A nanobody against a viral RNA polymerase, swap by swap

An aspartate at the end of a short helix marks this site on the DNA-directed RNA polymerase of Virus NIOZ-UU159, with a tyrosine-bearing strand and a lysine-rich loop close by. Our binder is a nanobody of 122 residues. Every structure and outcome here comes from computation, and none from an assay.

Target sequence: MESKANKIISDNDIYKKLNESKVSKPIMTKYEFNQIISQRATMLAHGAVPFVEFDNKEIKNNMELRKIAIKELKEGKLPFIVKRPLPNNKYDLYRVRDLDLVAIQYMF

Starting binder: QLQLVESGGGLVQPGGSLRLSCAASGFTFSDYAMAWVRQPHGKGLEYIATILGETNATWYSDSVKGRFTISRDNAKNTLYLQMNSLKPEDTAMYYCAKTPPRGGYSGGRTYKGQGTQVTVSS

Folding the sequences together gives this model.
């Protein structure tokens, strides 16, 4: 089965890649953290519903949106997938919720 | 509430085998990646194997690749580490860890139990 036909079955390709053994460590990098939080905060600014609960839903500025995104990440609620490039045009694929946050916890 | 209890350690000769277990409670086990980390006496923590939550995808450090096998049984909320061809260098306290980290960031992980000692006599 050639990859050109896989646009109809792309979800199967993602599941296969997610199931493969990984070459890279399953630890979130600083770069990945910054991209995820920036993108999520932008989504929240454009009206996305948070995946976490807050008592008062008053969101006043972008710093509050970043705090919400970080809470979503820490609670394992972000449904994103990271494509991590490897040498020789290979890559690892990770669910964000499966990545260990040890390397970026100082950024919270 | 959240608990991780390691067991199965012991004293073994070089070349021997052990199987470690980690009983988990207080969270939805199948939702989270789980890891084995070890700490040789007087040294820092080393991540040695990870098994991802919703897939059976694994990662191993170079120091254990080909000798150790991580697995999980989601029905029993239990994480396993099969250790074969043990070497004196594998002597350490072994902990299981839940990822992503929440509270209890000691050593860079959310939570670890009391650990189980593995000693490979030389």
């Amino acid at each position: 089965m050639e990859s050109k036909a896989n646009k109809i079955i792309s979800d199967n390709d993602i599941y296969k890649k997610l199931n493969e053994s990984k070459v890279s460590k399953p630890i979130m990098t600083k770069y990945e953290f910054n991209q995820i939080i920036s993108q999520r905060a932008t989504m929240l600014a454009h009206g996305a519903v948070p995946f976490v609960e807050f008592d008062n839903k008053e969101i006043k500025n972008n710093m509050e949106l970043r705090k919400i995104a970080i809470k979503e990440l820490k609670e394992g609620k972000l449904p994103f997938i990271v494509k991590r490039p490897l040498p020789n045009n290979k890559y690892d694929l990770y669910r964000v919720r499966d990545l260990d946050l040890v390397a970026i916890q100082y950024m919270f | 509430q959240l608990q991780l209890v390691e067991s199965g350690g012991g004293l073994v000769q070089p070349g021997g085998s052990l199987r470690l277990s980690c009983a988990a409670s207080g969270f939805t086990f199948s939702d989270y990646a789980m890891a084995w980390v070890r700490q040789p006496h007087g040294k820092g923590l080393e991540y040695i194997a990870t098994i991802l939550g919703e897939t059976n995808a694994t990662w191993y450090s170079d120091s254990v690749k080909g000798r150790f096998t991580i697995s999980r049984d989601n029905a029993k909320n239990t994480l396993y580490l099969q250790m074969n061809s043990l070497k004196p260098e594998d002597t350490a306290m072994y902990y299981c860890a839940k990822t992503p980290p929440r509270g209890g960031y000691s050593g860079g992980r959310t939570y670890k139990g009391q650990g189980t000692q593995v000693t490979v006599s030389s």

Numbering runs sequentially along each chain, without an antibody scheme. That aspartate is target Asp98, which starts against binder Ala33 and Leu52 and hydrogen-bonds to the backbone of binder Gly53. Binder Thr58 and Trp59 lie along the target loop from Ser21 to Pro26, while binder Tyr47 and Thr99 meet target Asp100. Each variant is made from, and compared with, the best design so far, called the parent sequence.

Problem: Does p.Thr58Leu + p.Gly108Tyr hurt the nanobody's binding?

Solution: Yes, it is predicted to hurt. Binder Thr58 hydrogen-bonds to target Ser21 and pairs backbones with target Lys22, whereas binder Gly108 has no regular partner. The variant cannot be placed reliably on the target, and this pair cannot tell us which swap is responsible. The parent sequence stays.

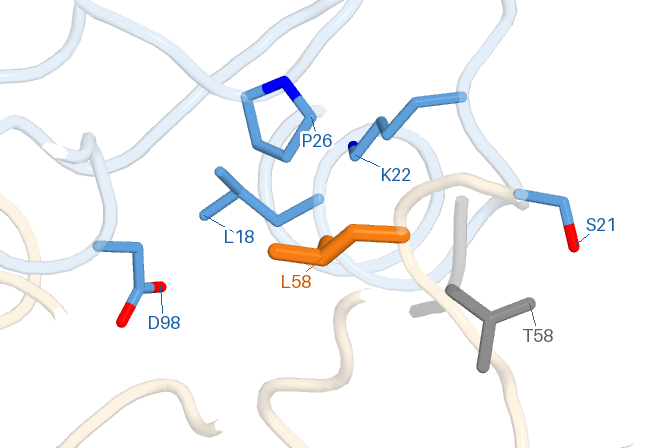
The p.Thr58Leu swap is laid onto the parent's pose, with the old side chain gray, the new one orange, and target residues including Ser21 and Lys22 blue. Dashes in these pictures mark polar contacts in a single prediction; the description keeps to bonds found in a majority of the models.

Problem: Is the p.Ala33Pro variant worth synthesizing if our goal is tighter binding?

Solution: Probably not; predicted binding looks about the same. Proline rests against target Asp98 as alanine does. Elsewhere, binder Trp59 gains target Ser24, but binder Gly53 loses its hydrogen bond and binder Arg102 approaches the like charge of target Arg97. Such shifts may cancel, and alanine stays.

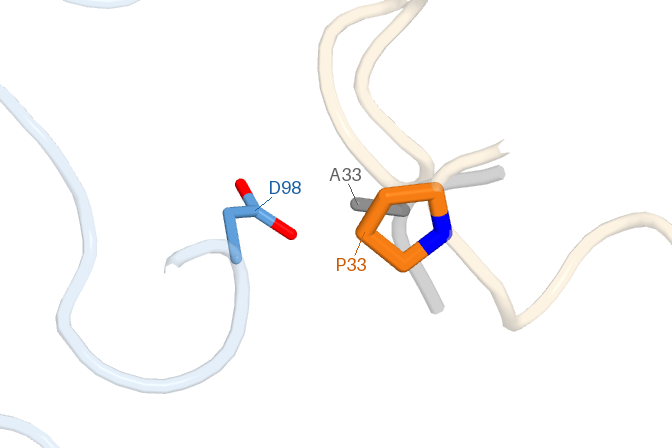
The p.Ala33Pro swap is shown beside target Asp98.

Problem: Suppose someone swaps in p.Arg102Gly. Would that be an upgrade for binding?

Solution: Yes, a large predicted upgrade. The arginine only grazes target Lys74, and glycine grazes target Lys74 and Leu101. Binder Trp59 picks up target Ser24, while binder Pro100 leaves target Leu101. These modest changes hardly explain the gain, though shedding a long side chain may let the loop settle more easily. This variant becomes the parent sequence.

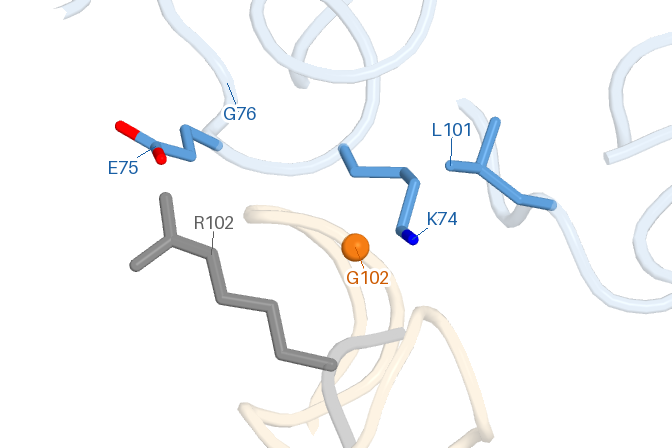
The p.Arg102Gly swap appears with target Lys74, Glu75, Gly76 and Leu101.

Problem: Would you expect p.Glu54Pro + p.Gly107Tyr to loosen this binder's hold?

Solution: Yes, the modelled hold loosens greatly, and neither swap is kept. Binder Glu54 forms a salt bridge with target Arg95, while binder Gly107 makes no lasting contact. No dependable complex emerges afterward. Proline removes a charge and tyrosine adds bulk to a loop, so either could be at fault.

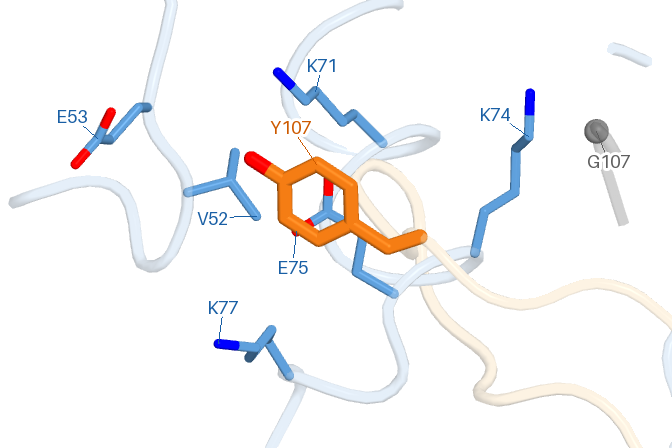
The p.Gly107Tyr swap is overlaid on the parent's pose, with target Lys71, Lys74, Glu75 and Lys77.

Problem: A short answer, please: what is the expected effect of p.Leu52His on binding?

Solution: It is expected to diminish binding sharply. Binder Leu52 nestles among target Lys22, Tyr94 and Asp98, and with histidine the binder's placement becomes uncertain. The tyrosine ring and the lysine's carbon chain plausibly prefer a greasy neighbour to a polar ring. Leucine stays.

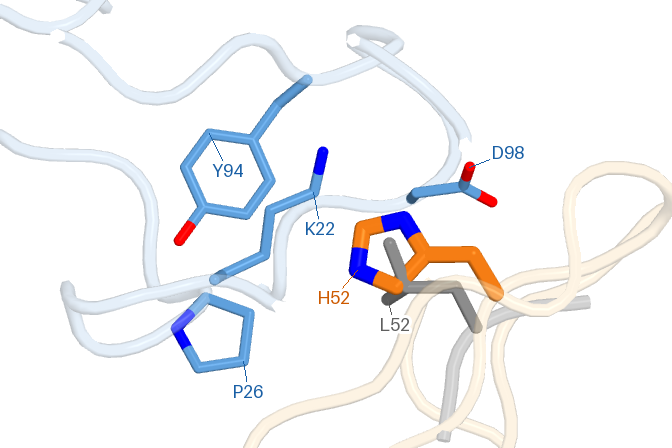
Target Lys22, Pro26, Tyr94 and Asp98 surround the p.Leu52His swap.

Problem: What verdict would you give p.Leu52Asn + p.Gly107Val?

Solution: Very unfavourable; computed binding falls steeply, and the pair is dropped. With no trustworthy complex to inspect, we might suspect binder position 52, since leucine touches target Lys22, Tyr94 and Asp98 while binder Gly107 has no steady partner. This variant alone cannot separate them.

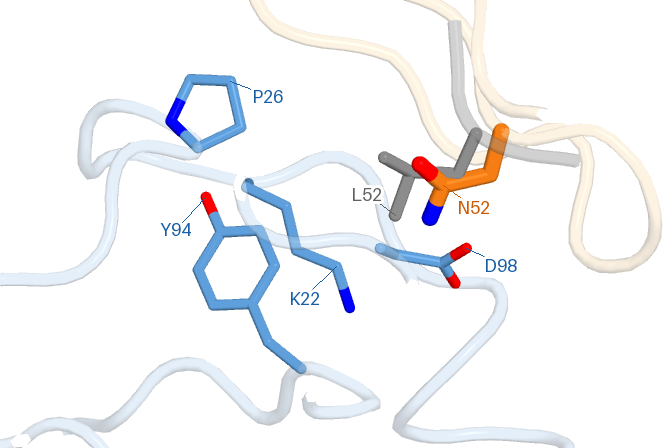
The p.Leu52Asn swap is shown among target Lys22, Pro26, Tyr94 and Asp98.

Problem: Does p.Trp59Leu hurt binding?

Solution: Yes, badly, according to the prediction. Binder Trp59 spreads across target Lys22, Ser24, Lys25 and Pro26 and hydrogen-bonds to the backbone of target Val23. Leucine has neither the broad ring nor its NH donor, which may be why the variant finds no convincing position. Tryptophan stays.

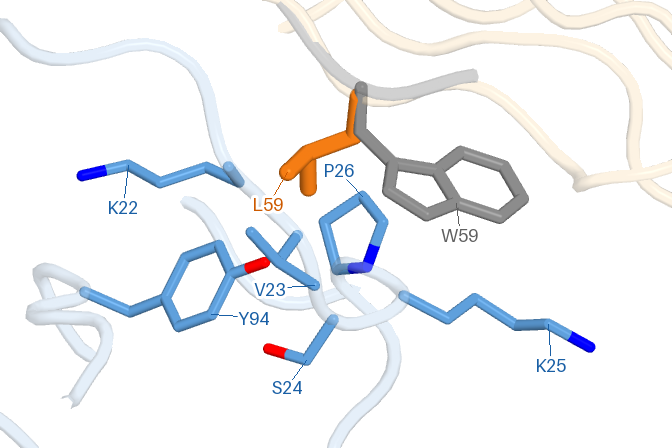
The p.Trp59Leu swap is superimposed on the parent's pose along target Lys22 to Pro26.

Problem: Is p.Trp59Ile worth synthesizing for tighter binding?

Solution: No, it is predicted to bind far worse, so we leave it behind. Tryptophan's contacts along the target loop give way to an uncertain arrangement. Isoleucine is hydrophobic too, so greasiness alone seems insufficient here.

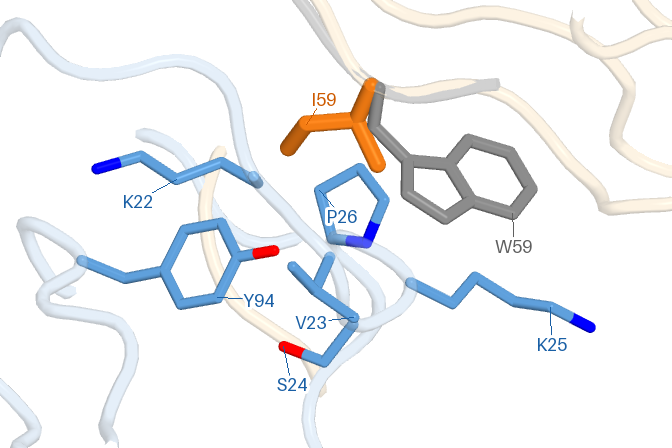
The p.Trp59Ile swap is laid onto the parent's pose, with target Lys22 to Pro26 and Tyr94.

Problem: Suppose we swap in p.Gly102Ile. Is that an upgrade?

Solution: No, a large predicted downgrade. Binder Gly102 merely brushes target Lys74 and Leu101, yet isoleucine leaves the complex unresolved. Glycine outranks both a charged and a hydrophobic residue here, suggesting that smallness or backbone freedom is what matters. It remains in place.

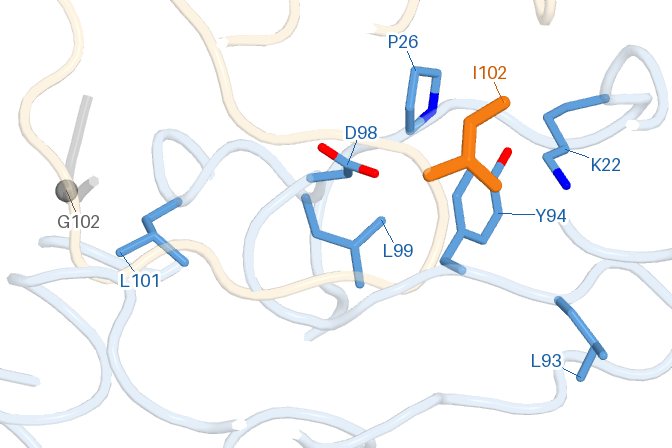
The p.Gly102Ile swap is overlaid on the parent's pose, with target residues including Tyr94, Asp98, Leu99 and Leu101.

Problem: Would you expect p.Pro101Leu to loosen the hold on the target?

Solution: Yes, the computed hold is much looser. In the parent sequence, binder Pro101 leans on target Glu75, whereas the leucine variant has no reliable fit. Proline's ring restricts the backbone and may set the shape of this loop. We keep it.

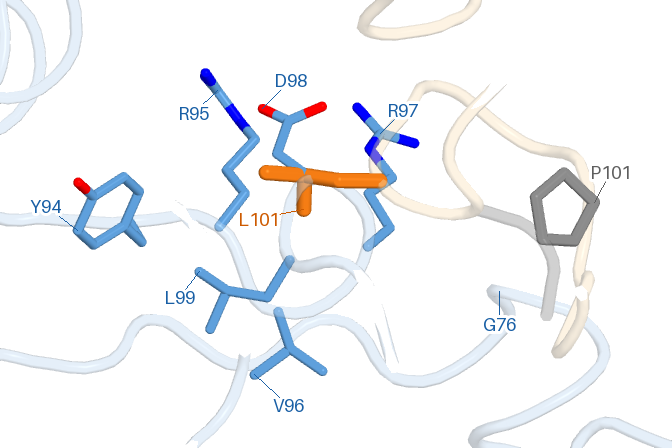
The p.Pro101Leu swap is set onto the parent's pose, with target Gly76 and Tyr94 to Leu99.

Problem: Briefly, if you would, what effect should we expect from p.Pro101Lys?

Solution: It is expected to diminish binding. The contact with target Glu75 goes, and the lysine sits near positively charged target Arg97. Binder Gly103 gains a backbone hydrogen bond with target Lys74, apparently too little to offset the repulsion and the missing ring. The parent sequence stands.

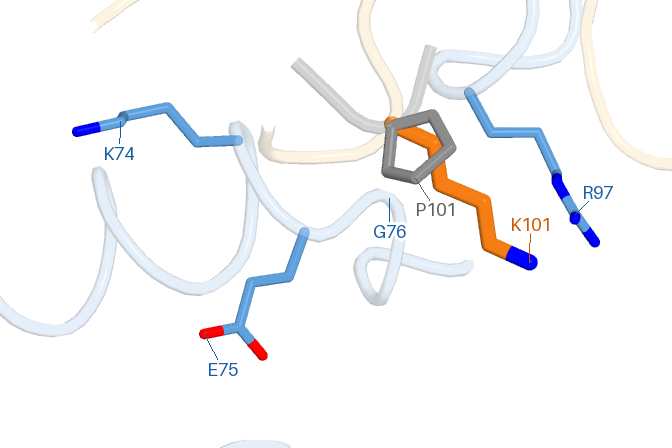
The p.Pro101Lys swap appears with target Lys74, Glu75, Gly76 and Arg97.

Problem: What is your verdict on p.Pro101Val?

Solution: Strongly unfavourable; predicted binding goes far down. Where proline meets target Glu75, valine yields no credible placement. Even a compact side chain of similar size fails to substitute, which again points toward proline's backbone geometry. The swap is discarded.

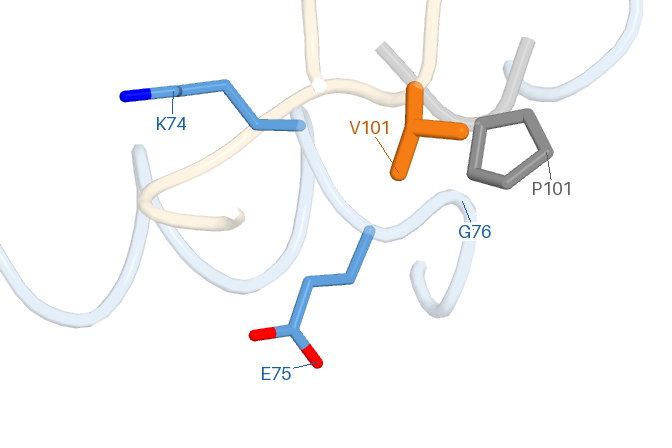
The p.Pro101Val swap is superimposed on the parent's pose beside target Lys74, Glu75 and Gly76.

Problem: Does p.Thr58Leu hurt binding when made alone?

Solution: Yes, the predicted harm is severe, so threonine stays. Its hydrogen bonds to target Ser21 and Lys22 cannot be followed into the variant, whose placement is unreliable. Threonine is small, polar and branched near the backbone, and may support the extended shape that pairs with this loop better than leucine does.

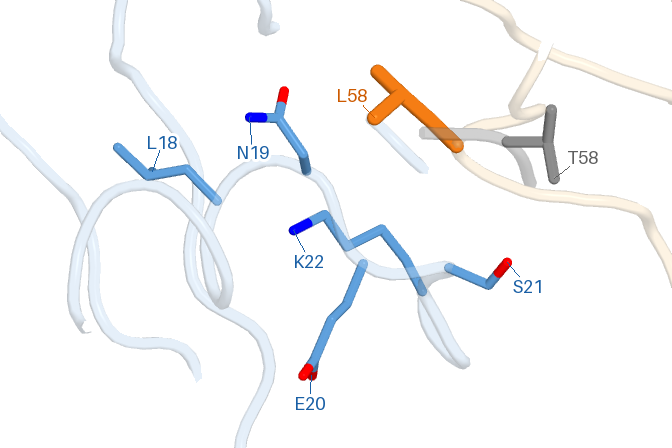
The p.Thr58Leu swap is shown alongside target Leu18 to Lys22.

Problem: If we want tighter binding, is p.Pro100Glu worth making?

Solution: No, it is expected to bind worse. Binder Pro100 rests on target Arg97, whereas glutamate only skims target Asp100 and Leu101. Putting one acid near another is a plausible cost. The swap is not carried forward.

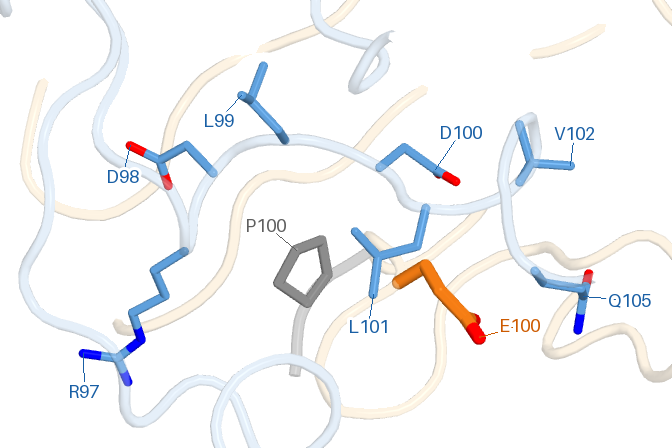
The p.Pro100Glu swap appears with target Arg97 to Val102 and Gln105.

Problem: Suppose p.Leu52Asn comes by itself. Would that be an upgrade?

Solution: No, a steep downgrade in the prediction. Leucine's seat among target Lys22, Tyr94 and Asp98 gives way to no clear binding mode, so this swap does harm without any change at binder Gly107. Asparagine resembles leucine in shape, making polarity the likely trouble. Leucine remains.

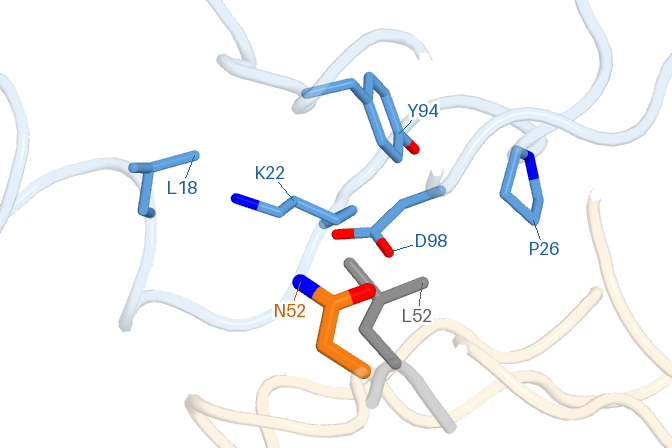
The p.Leu52Asn swap is drawn with target Leu18, Lys22, Pro26, Tyr94 and Asp98.

Problem: Would you expect p.Ala33Gly + p.Trp59Ser to loosen the binder's grip?

Solution: Yes, the modelled grip weakens drastically, and neither swap survives. Binder Ala33 only just reaches target Asp98 in this parent sequence, while binder Trp59 covers the target loop. The variant has no well-defined position. Earlier swaps make the lost tryptophan our main suspect, but the glycine's share is unknown.

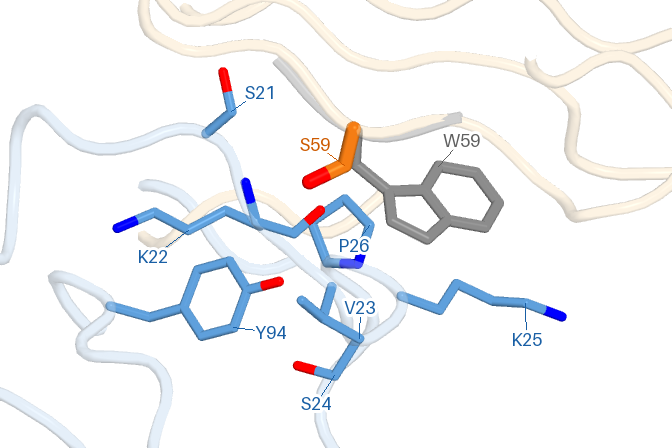
The p.Trp59Ser swap is laid onto the parent's pose along target Ser21 to Pro26.

Problem: In a line for your notes, what is the expected effect of p.Leu52Asp?

Solution: It is expected to diminish binding greatly. You might imagine a salt bridge to target Lys22, but no convincing complex appears. Aspartate would put a charge where leucine lies against target Tyr94, and near acidic target Asp98, both probably costly. The parent sequence holds.

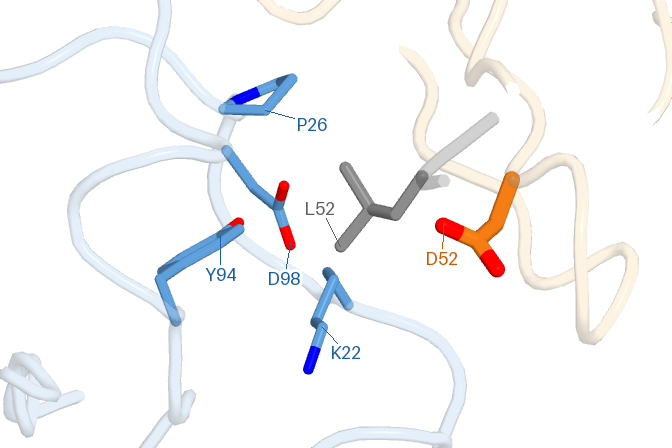
Target Lys22, Pro26, Tyr94 and Asp98 frame the p.Leu52Asp swap.

Problem: What verdict would you give p.Ser30Gly?

Solution: Favourable; predicted binding goes up, and this becomes the parent sequence. Neither serine nor glycine touches the target consistently, so contacts do not explain the gain. Binder Thr58 even loses its hydrogen bond to target Ser21, suggesting that this bond is dispensable.

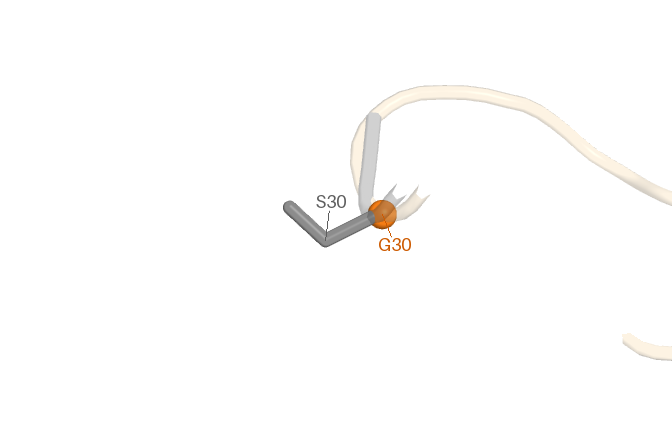
The p.Ser30Gly swap is shown with no target residue near enough to draw.

Problem: Does p.Pro100Gly + p.Tyr105Asp hurt binding?

Solution: No, it is predicted to help, and both swaps are kept. Binder Pro100 lies against target Arg97 and Asp98, while glycine lightly touches target Arg97 and Leu99. Binder position 105 has no steady contact before or after. Binder Pro101, however, gains contact with target Arg97 and Leu101. A freer backbone may let it settle there, but neither swap can take the credit alone.

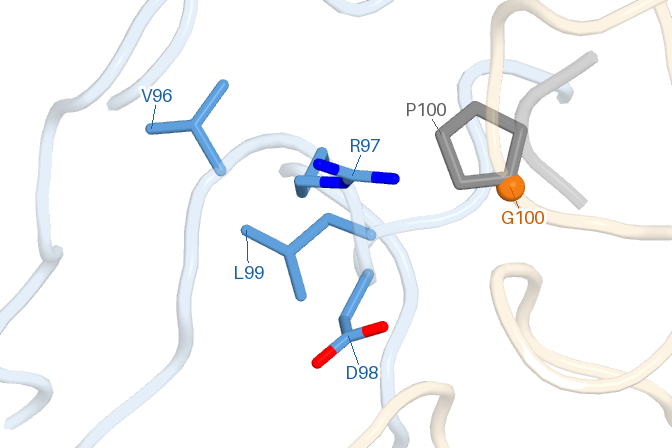
The p.Pro100Gly swap appears with target Val96, Arg97, Asp98 and Leu99.

The best design overall carries p.Ser30Gly + p.Pro100Gly + p.Arg102Gly + p.Tyr105Asp. It ranks far above the start, and its interface is predicted with confidence.

Final binder: QLQLVESGGGLVQPGGSLRLSCAASGFTFGDYAMAWVRQPHGKGLEYIATILGETNATWYSDSVKGRFTISRDNAKNTLYLQMNSLKPEDTAMYYCAKTGPGGGDSGGRTYKGQGTQVTVSS

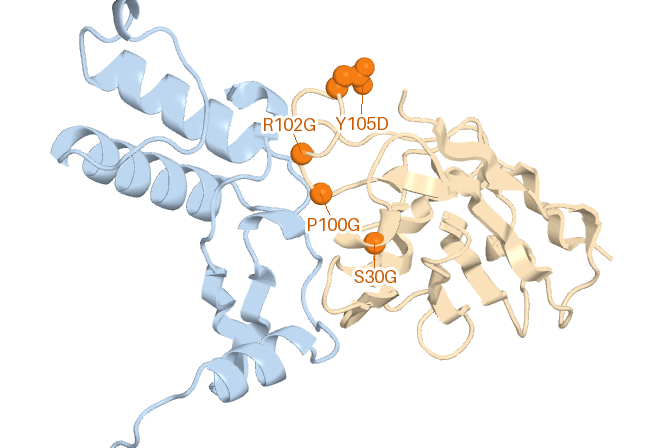
The whole final complex shows the target in pale blue and the binder in pale orange, with side chains that differ from the start as orange spheres.

So what does this target want? The predictions favour a hydrophobic leucine at binder position 52, among target Lys22, Pro26, Tyr94 and Asp98. Along the target loop they favour binder Thr58, pairing backbones with target Lys22, and binder Trp59, whose broad ring covers target Lys22 to Pro26. They also favour a rigid binder Pro101 followed by a tiny Gly102, which in the final model forms a backbone hydrogen bond with target Lys74.

Around these, binder Glu54 forms a salt bridge with target Arg97, and binder Tyr47, Thr99 and Thr110 meet target Asp100, though none of them is tested alone. Binder position 33 accepts alanine or proline, glycine is preferred to serine at 30, and Gly100 with Asp105 is favoured as a pair. On the binder, the predictions argue against polar or charged residues at 52, leucine at 58, smaller aliphatic residues at 59, glutamate at 100, replacing the proline at 101, and bulk at 102.